# Exploring a minibinder's interface with LeuA

The target is the allosteric (dimerisation) domain-containing protein of 2-isopropylmalate synthase LeuA, from Mycobacteriaceae: MPYLASTTPPPSTLVDAALPRGLRDRTAGMSWEAVLAAHGPTVGPLRLSGWKSSEPRHQGRRPWLGHRKFQATLAIGDLICNASVAAGGPVAALTEMLYEHGFPVEMLEFHQRDAGTQTVTFVHGSNGLRDEWAVGWDSDATQSALRAVVACANRVCA

The starting design is a helical minibinder of 85 residues: MDREELYKLLRNPEERAKFLDRKVKNEDYNVIFVILDRLHSEDSDLFEDLFIDIIKRPNKELLERFKNFAIAFFGFDEEEFEELV

The predicted pose of the binder on its target:
């Protein structure tokens, strides 16, 4: 379950101060609960049920160019798919897996905020035809980001 | 400015520094990071040049935001990133 977001959303007082400008503009006048309902983790055709990365990371003199193998279990409607890619990091890996499975989303903006014991991630993504904002959260920063990306992909590709 | 024109500008170290100065002044950090992500797959040498210029800047907000981005997109853990800056 570490790759799934926590069920307890962060308090509104922390998020109001942290909302990215583009999201705030689209959600003017909405309560925090309404923002989460509209942009947060959603039930959609795409679900992430398994996530793992291999170690060790390559440790050459240019670590920013290193790659790891990432594996995911994706549910797309009733279909279960296993995906594996090599990438630098988890969001890059998930984005590539989603592209390969019919959810092409380019991340236009990526924002993370501390929210007490949790991390909140806001993403702005596009498939070239639509652009959407999504929000995810978790106590682990990587899982927070993965939840936001999945939510974004469901919204962009709906 | 189209992508080819932008990359030509960024290949010049002095112009790259001016670009970063403007984006940081305007708090357009996300523009920097999106460009860097595109370069990761498209031009690893320019990616490295931009990456290094970002981490060398003495701007705490930029580096904090970049740390979160680098962990998510480039696979650093927090300790690895802190050793670079």
């Amino acid at each position: 379950m570490p790759y799934l977001a926590s069920t307890t959303p962060p308090p509104s007082t922390l998020v109001d101060a942290a909302l990215p400008r583009g999201l705030r503009d689209r959600t003017a006048g909405m309560s925090w609960e309404a923002v989460l309902a509209a942009h947060g983790p959603t039930v959609g055709p795409l679900r992430l049920s398994g996530w793992k990365s291999s170690e060790p990371r390559h440790q050459g003199r240019r670590p920013w160019l290193g790659h790891r193998k990432f594996q995911a279990t994706l549910a797309i409607g009733d279909l279960i798919c296993n995906a594996s890619v090599a990438a630098g990091g988890p969001v890059a890996a998930l984005t590539e897996m989603l592209y390969e499975h019919g959810f092409p989303v380019e991340m236009l903006e990526f924002h993370q905020r501390d929210a007490g014991t949790q991390t909140v991630t806001f993403v702005h993504g596009s498939n070239g035809l639509r652009d959407e904002w999504a929000v995810g959260w978790d106590s682990d920063a990587t899982q927070s980001a993965l939840r936001a990306v999945v939510a974004c992909a469901n919204r962009v590709c709906a | 400015m189209d992508r080819e024109e932008l990359y030509k500008l960024l290949r010049n170290p002095e112009e790259r520094a001016k670009f970063l100065d403007r984006k940081v002044k305007n708090e357009d950090y996300n523009v920097i990071f999106v460009i860097l992500d595109r370069l990761h797959s498209e031009d690893s040498d320019l990616f490295e040049d931009l990456f290094i210029d970002i981490i060398k800047r003495p701007n705490k907000e930029l580096l904090e935001r970049f740390k979160n981005f680098a962990i998510a997109f480039f696979g650093f853990d927090e300790e690895e990133f802190e050793e670079l800056v």

The site on the target includes a strand running from Met107 to Asp114, a loop carrying Arg62, Pro63 and Trp64, and a stretch where Gly88 and Gly89 lead into a helix at Pro90 and Val91. All structures and binding effects described here are computed, not measured. Each design is compared with its parent, the best design so far, and every swap is in the binder.

## Leu84Val

What does a shorter side chain do in helix 6? Predicted binding is essentially unchanged, and the parent stays. Valine rests against the target's Trp64 as leucine does, so either seems adequate here.

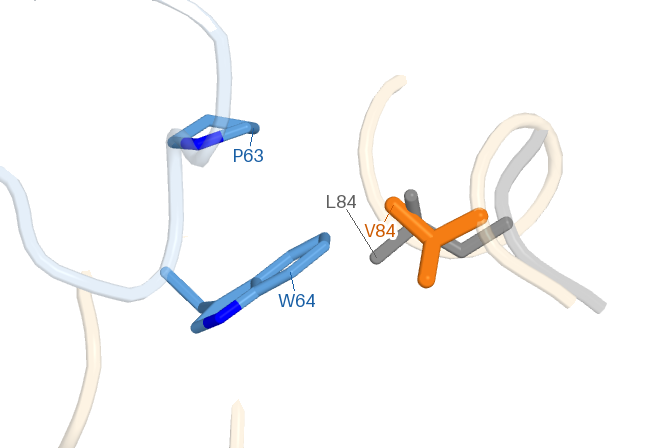
Leu84Val beside target Pro63 and Trp64, with the old side chain gray, the new one orange and target residues blue. Each close-up shows one of several predicted models, with close polar atoms joined by dashes; the text goes by what most predictions agree on, which may be fewer bonds.

## Arg65Ser

What if an arginine in helix 5 becomes serine? The swap is predicted to boost binding greatly and is carried forward. Arginine sits close to the target's Arg113, putting two positive charges together. Serine makes no stable contact in this design, so the gain probably comes from removing repulsion.

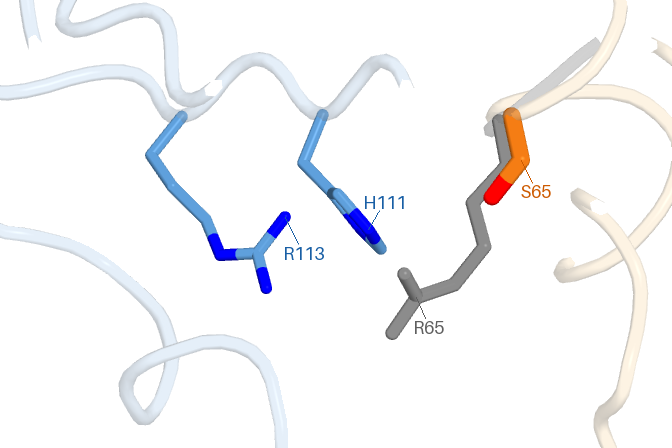
Arg65Ser with target His111 and Arg113.

## Phe73Leu + Phe76Tyr

How do leucine and tyrosine fare in place of two phenylalanines? This design is predicted to bind far more weakly and is dropped. In the parent, Phe73 nestles against the target's Val91, Met107 and Phe110, while Phe76 lies against its Pro63 and Trp64. The new binder cannot be placed reliably on the target, and the two swaps' effects cannot be separated.

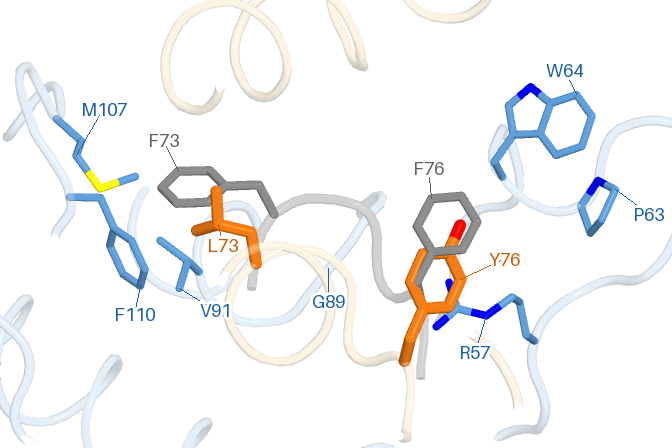
Phe73Leu + Phe76Tyr with target residues including Pro63, Trp64, Val91, Met107 and Phe110.

## Asn30Leu + Asn68Ser + Phe73Ser

What follows from a leucine in helix 3 and two serines in helix 5? Together they are predicted to diminish binding sharply, so none is kept. The parent's Asn30 hydrogen-bonds to the backbone of target Phe110, and its Asn68 leans on target Gln112. Leucine's side chain cannot make that bond, and serine lacks Phe73's ring, but no dependable bound structure emerges to show which loss matters.

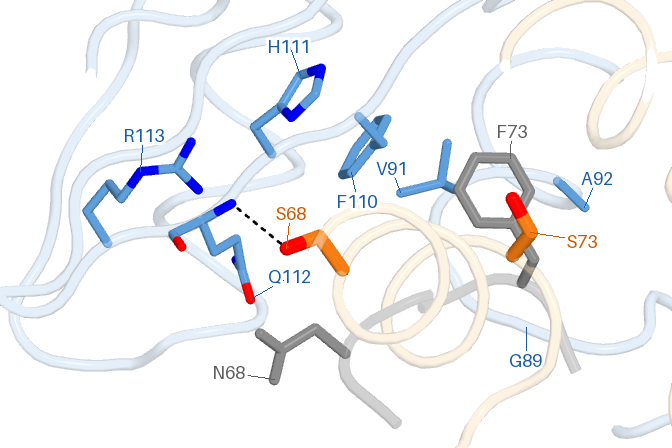
Phe73Ser and Asn68Ser with target residues including Val91, Phe110 and Gln112.

## Asn30Ala + Arg38His

What happens when two helix 3 side chains shrink? The design is predicted to bind more weakly, and the parent stands. Alanine still touches the target's Glu109 but loses the bond to its Phe110 backbone. Histidine turns a salt bridge with target Glu106 into a hydrogen bond. Either change could contribute.

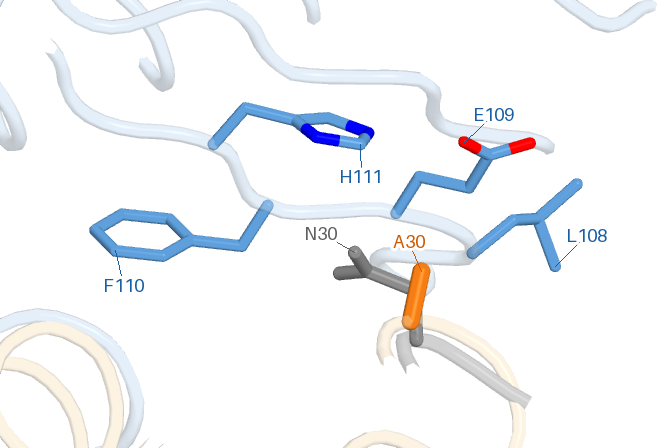
Asn30Ala beside target Leu108, Glu109, Phe110 and His111.

## Phe73Ala

And if position 73 changes alone? Alanine is predicted to diminish binding greatly and is rejected. No trustworthy bound arrangement is found. Since only the ring is removed, its packing against the target's Val91, Met107 and Phe110 likely anchors the binder.

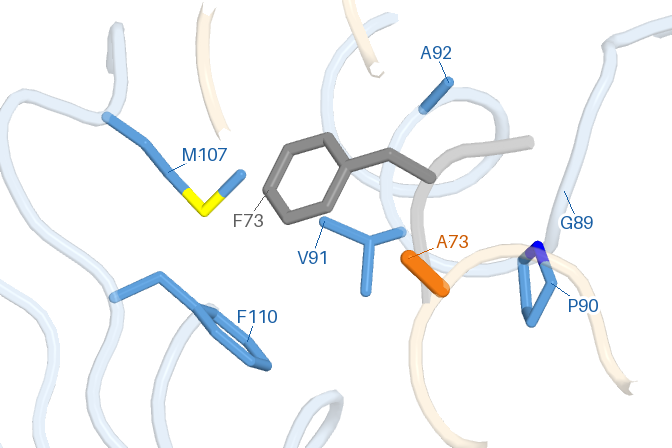
Phe73Ala with target residues including Gly89, Val91, Met107 and Phe110.

## Ile71Phe + Phe74Asn + Glu80Val

How does the binder respond to these swaps in helices 5 and 6? It is predicted to bind much more weakly, leaving the parent in place. Position 71 only grazes the target either way. Binder positions 74 and 80 both lose links to target Arg57, a backbone hydrogen bond and a salt bridge, although valine reaches target Pro63. The binder's Phe69 also leaves target Phe110, so no single cause stands out.

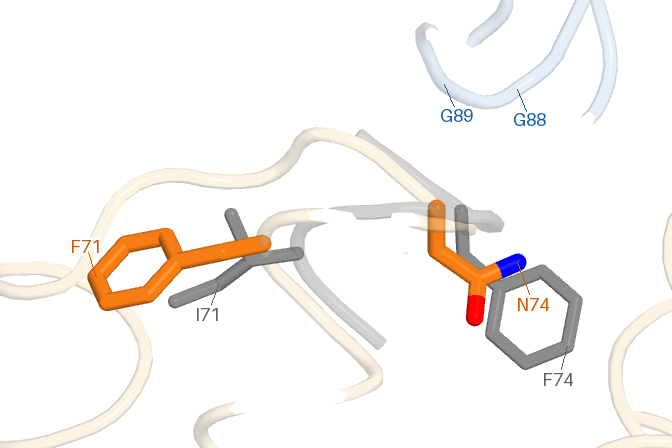
Phe74Asn and Ile71Phe near target Gly88 and Gly89.

## Glu80Gln

What does a neutral counterpart of glutamate do in helix 6? Glutamine is predicted to diminish binding and is set aside. The salt bridge to target Arg57 disappears, as does one between binder Asp45 and target Arg62. The swap apparently gives up an attraction without supplying another contact.

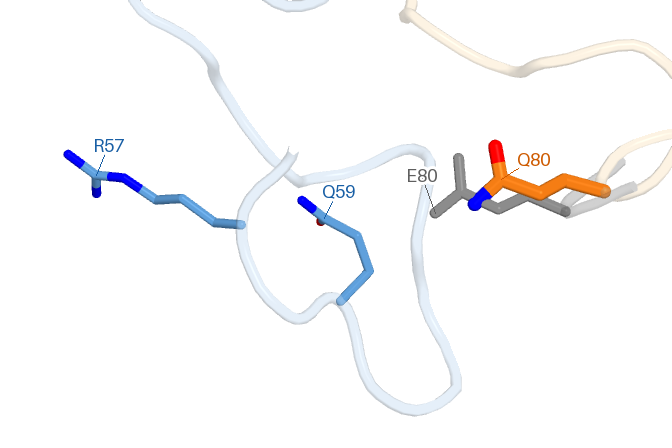
Glu80Gln with target Arg57 and Gln59.

## His40Tyr + Ser44Ile

What about larger side chains in helices 3 and 4? This design is predicted to bind more tightly and becomes the parent. Where histidine only brushes the target, tyrosine lies against target Trp64 and hydrogen-bonds to its backbone and to target His67. Isoleucine keeps serine's contact with target Leu65, offering a more hydrophobic surface. Either swap may be responsible.

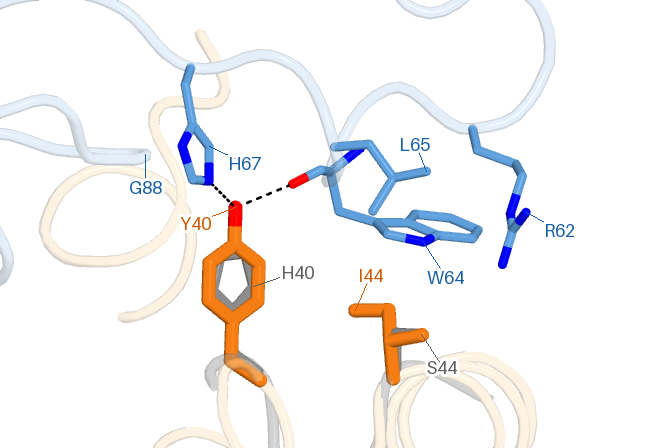
His40Tyr + Ser44Ile with target residues including Arg62, Trp64, Leu65 and His67.

## Glu80Ile

How does isoleucine fare at position 80? It is predicted to boost binding and is kept. In this parent, glutamate has no salt bridge and merely skims target Pro63, whereas isoleucine packs against the target's His58, Pro63 and Trp64. That packing, which glutamine lacks, may outweigh the binder's loss of its Tyr40 contacts. The earlier valine comes with other swaps and another parent, so it is not a clean comparison.

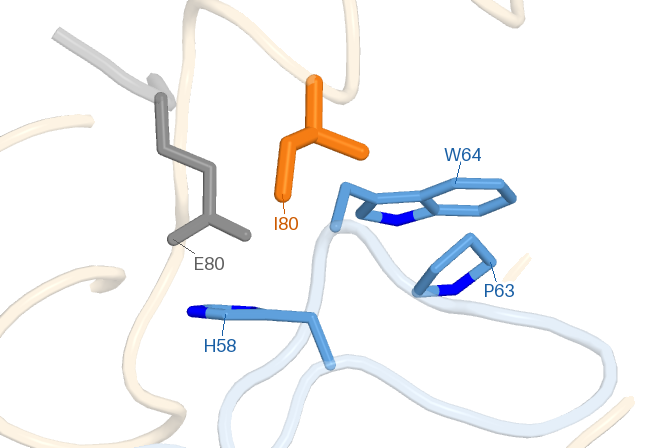
Glu80Ile with target His58, Pro63 and Trp64, the old binder overlaid on the new pose.

## Asn30Gly

What if position 30 has no side chain? The design is predicted to bind far more weakly and is discarded. Asparagine's packing against target Glu109 fades, the binder shifts, and its Asp45 loses the salt bridge to target Arg62. Glycine's flexibility may also loosen helix 3 in this parent.

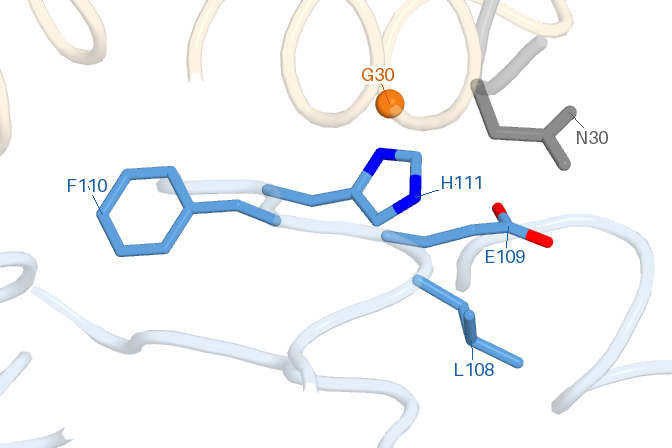
Asn30Gly beside target Leu108, Glu109, Phe110 and His111.

## Tyr40Val

What comes of trading the helix 3 tyrosine at position 40 for valine? Much weaker binding is predicted, so tyrosine stays. Both residues make only glancing contact here, which does not explain so large an effect. The cause may be indirect, since binder Ile44 and Asp45 both lose hold of target Arg62.

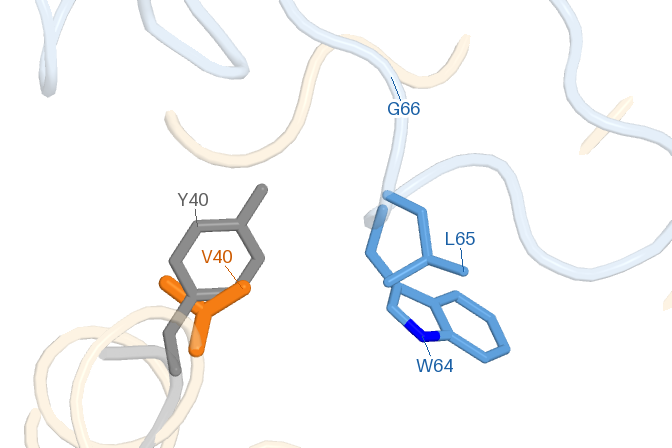
Tyr40Val near target Trp64, Leu65 and Gly66.

## Asn30Gly + Phe33Gln + Asn68Ser

What does glycine at position 30 do alongside two other swaps? The combination is predicted to bind more tightly, and all three are carried forward. Glycine hardly meets the target, but Gln33 hydrogen-bonds to the backbone of target Phe110, where phenylalanine makes no lasting contact. Ser68 bonds to the backbone of target Gln112, a residue the parent's asparagine only grazes. The binder also gains contacts with target Arg21 and Arg24.

Exposed backbone on a strand suits polar side chains, so the new bonds may compensate for glycine, though no swap can be credited alone.

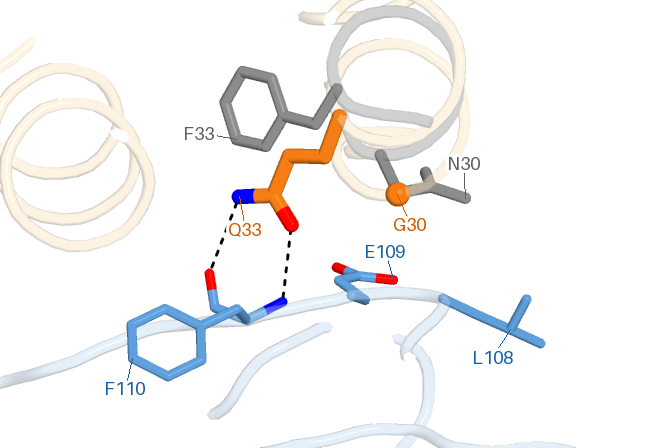
Asn30Gly and Phe33Gln with target Leu108, Glu109 and Phe110.

## Asp45Glu + Glu64Ser + Phe76Trp

What results from lengthening one acid, removing another and enlarging a loop's ring? These swaps are predicted to diminish binding and are not retained. Locally they look harmless: Glu45 keeps the bridge to target Arg62, Ser64 removes a like charge near target Asp114, and Trp76 adds a bond to the backbone of target Trp64. The cost may lie elsewhere in helix 5, where binder Glu61 loses its salt bridge to target Arg113, and binder Ser65 its hydrogen bonds to target His111 and Arg113.

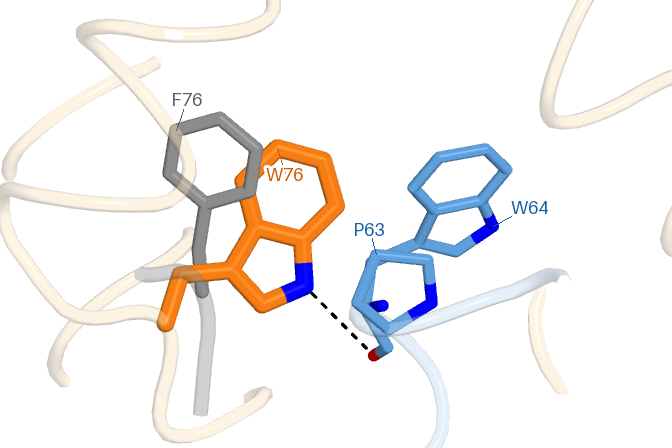
Phe76Trp beside target Pro63 and Trp64.

## Phe69Asn

How does an amide compare with a ring in helix 5? Asparagine is predicted to diminish binding greatly, and the parent is kept. Phenylalanine packs against the target's Phe110, which asparagine scarcely reaches. The binder shifts and its Glu27 leaves target Arg21 and Arg24, suggesting that the ring helps hold the overall orientation.

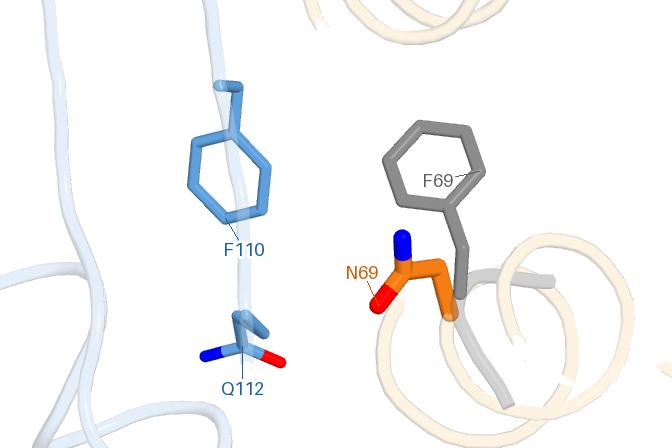
Phe69Asn with target Phe110 and Gln112, the old binder overlaid on the new pose.

## What this target asks of a binder

The best design carries Asn30Gly + Phe33Gln + His40Tyr + Ser44Ile + Arg65Ser + Asn68Ser + Glu80Ile and is predicted to bind far more tightly than the start: MDREELYKLLRNPEERAKFLDRKVKNEDYGVIQVILDRLYSEDIDLFEDLFIDIIKRPNKELLESFKSFAIAFFGFDEEIFEELV

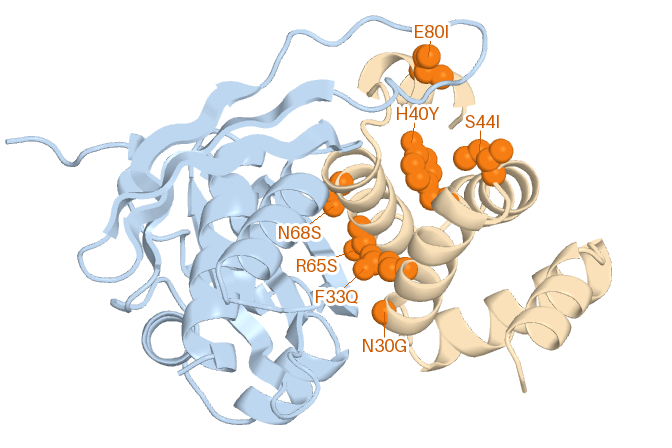
The whole final complex, with the target pale blue, the binder pale orange and side chains that differ from the start as orange spheres.

The predictions favor an aromatic anchor, with binder Phe69 and Phe73 against the target's Phe110, and Phe73 also reaching its Val91 and Met107. Along the target's strand they favor neutral polar side chains: binder Gln33 and Ser68 bonding to backbone, and Ser65 beside target Arg113. At the target's Trp64 loop, the favored binder packs with Phe47, Phe76 and Ile80, while its Asp45 and Glu48 pair with target Arg62. Binder Tyr40 and Ile44 are favored as a pair, although neither holds a steady contact in the final model.

The predictions argue against a positive charge at binder position 65, losing the ring at 69 or 73, valine at 40 and glutamine at 80. Glycine at 30 is favored only in the company of Gln33 and Ser68, so a swap is best judged together with the rest of its design.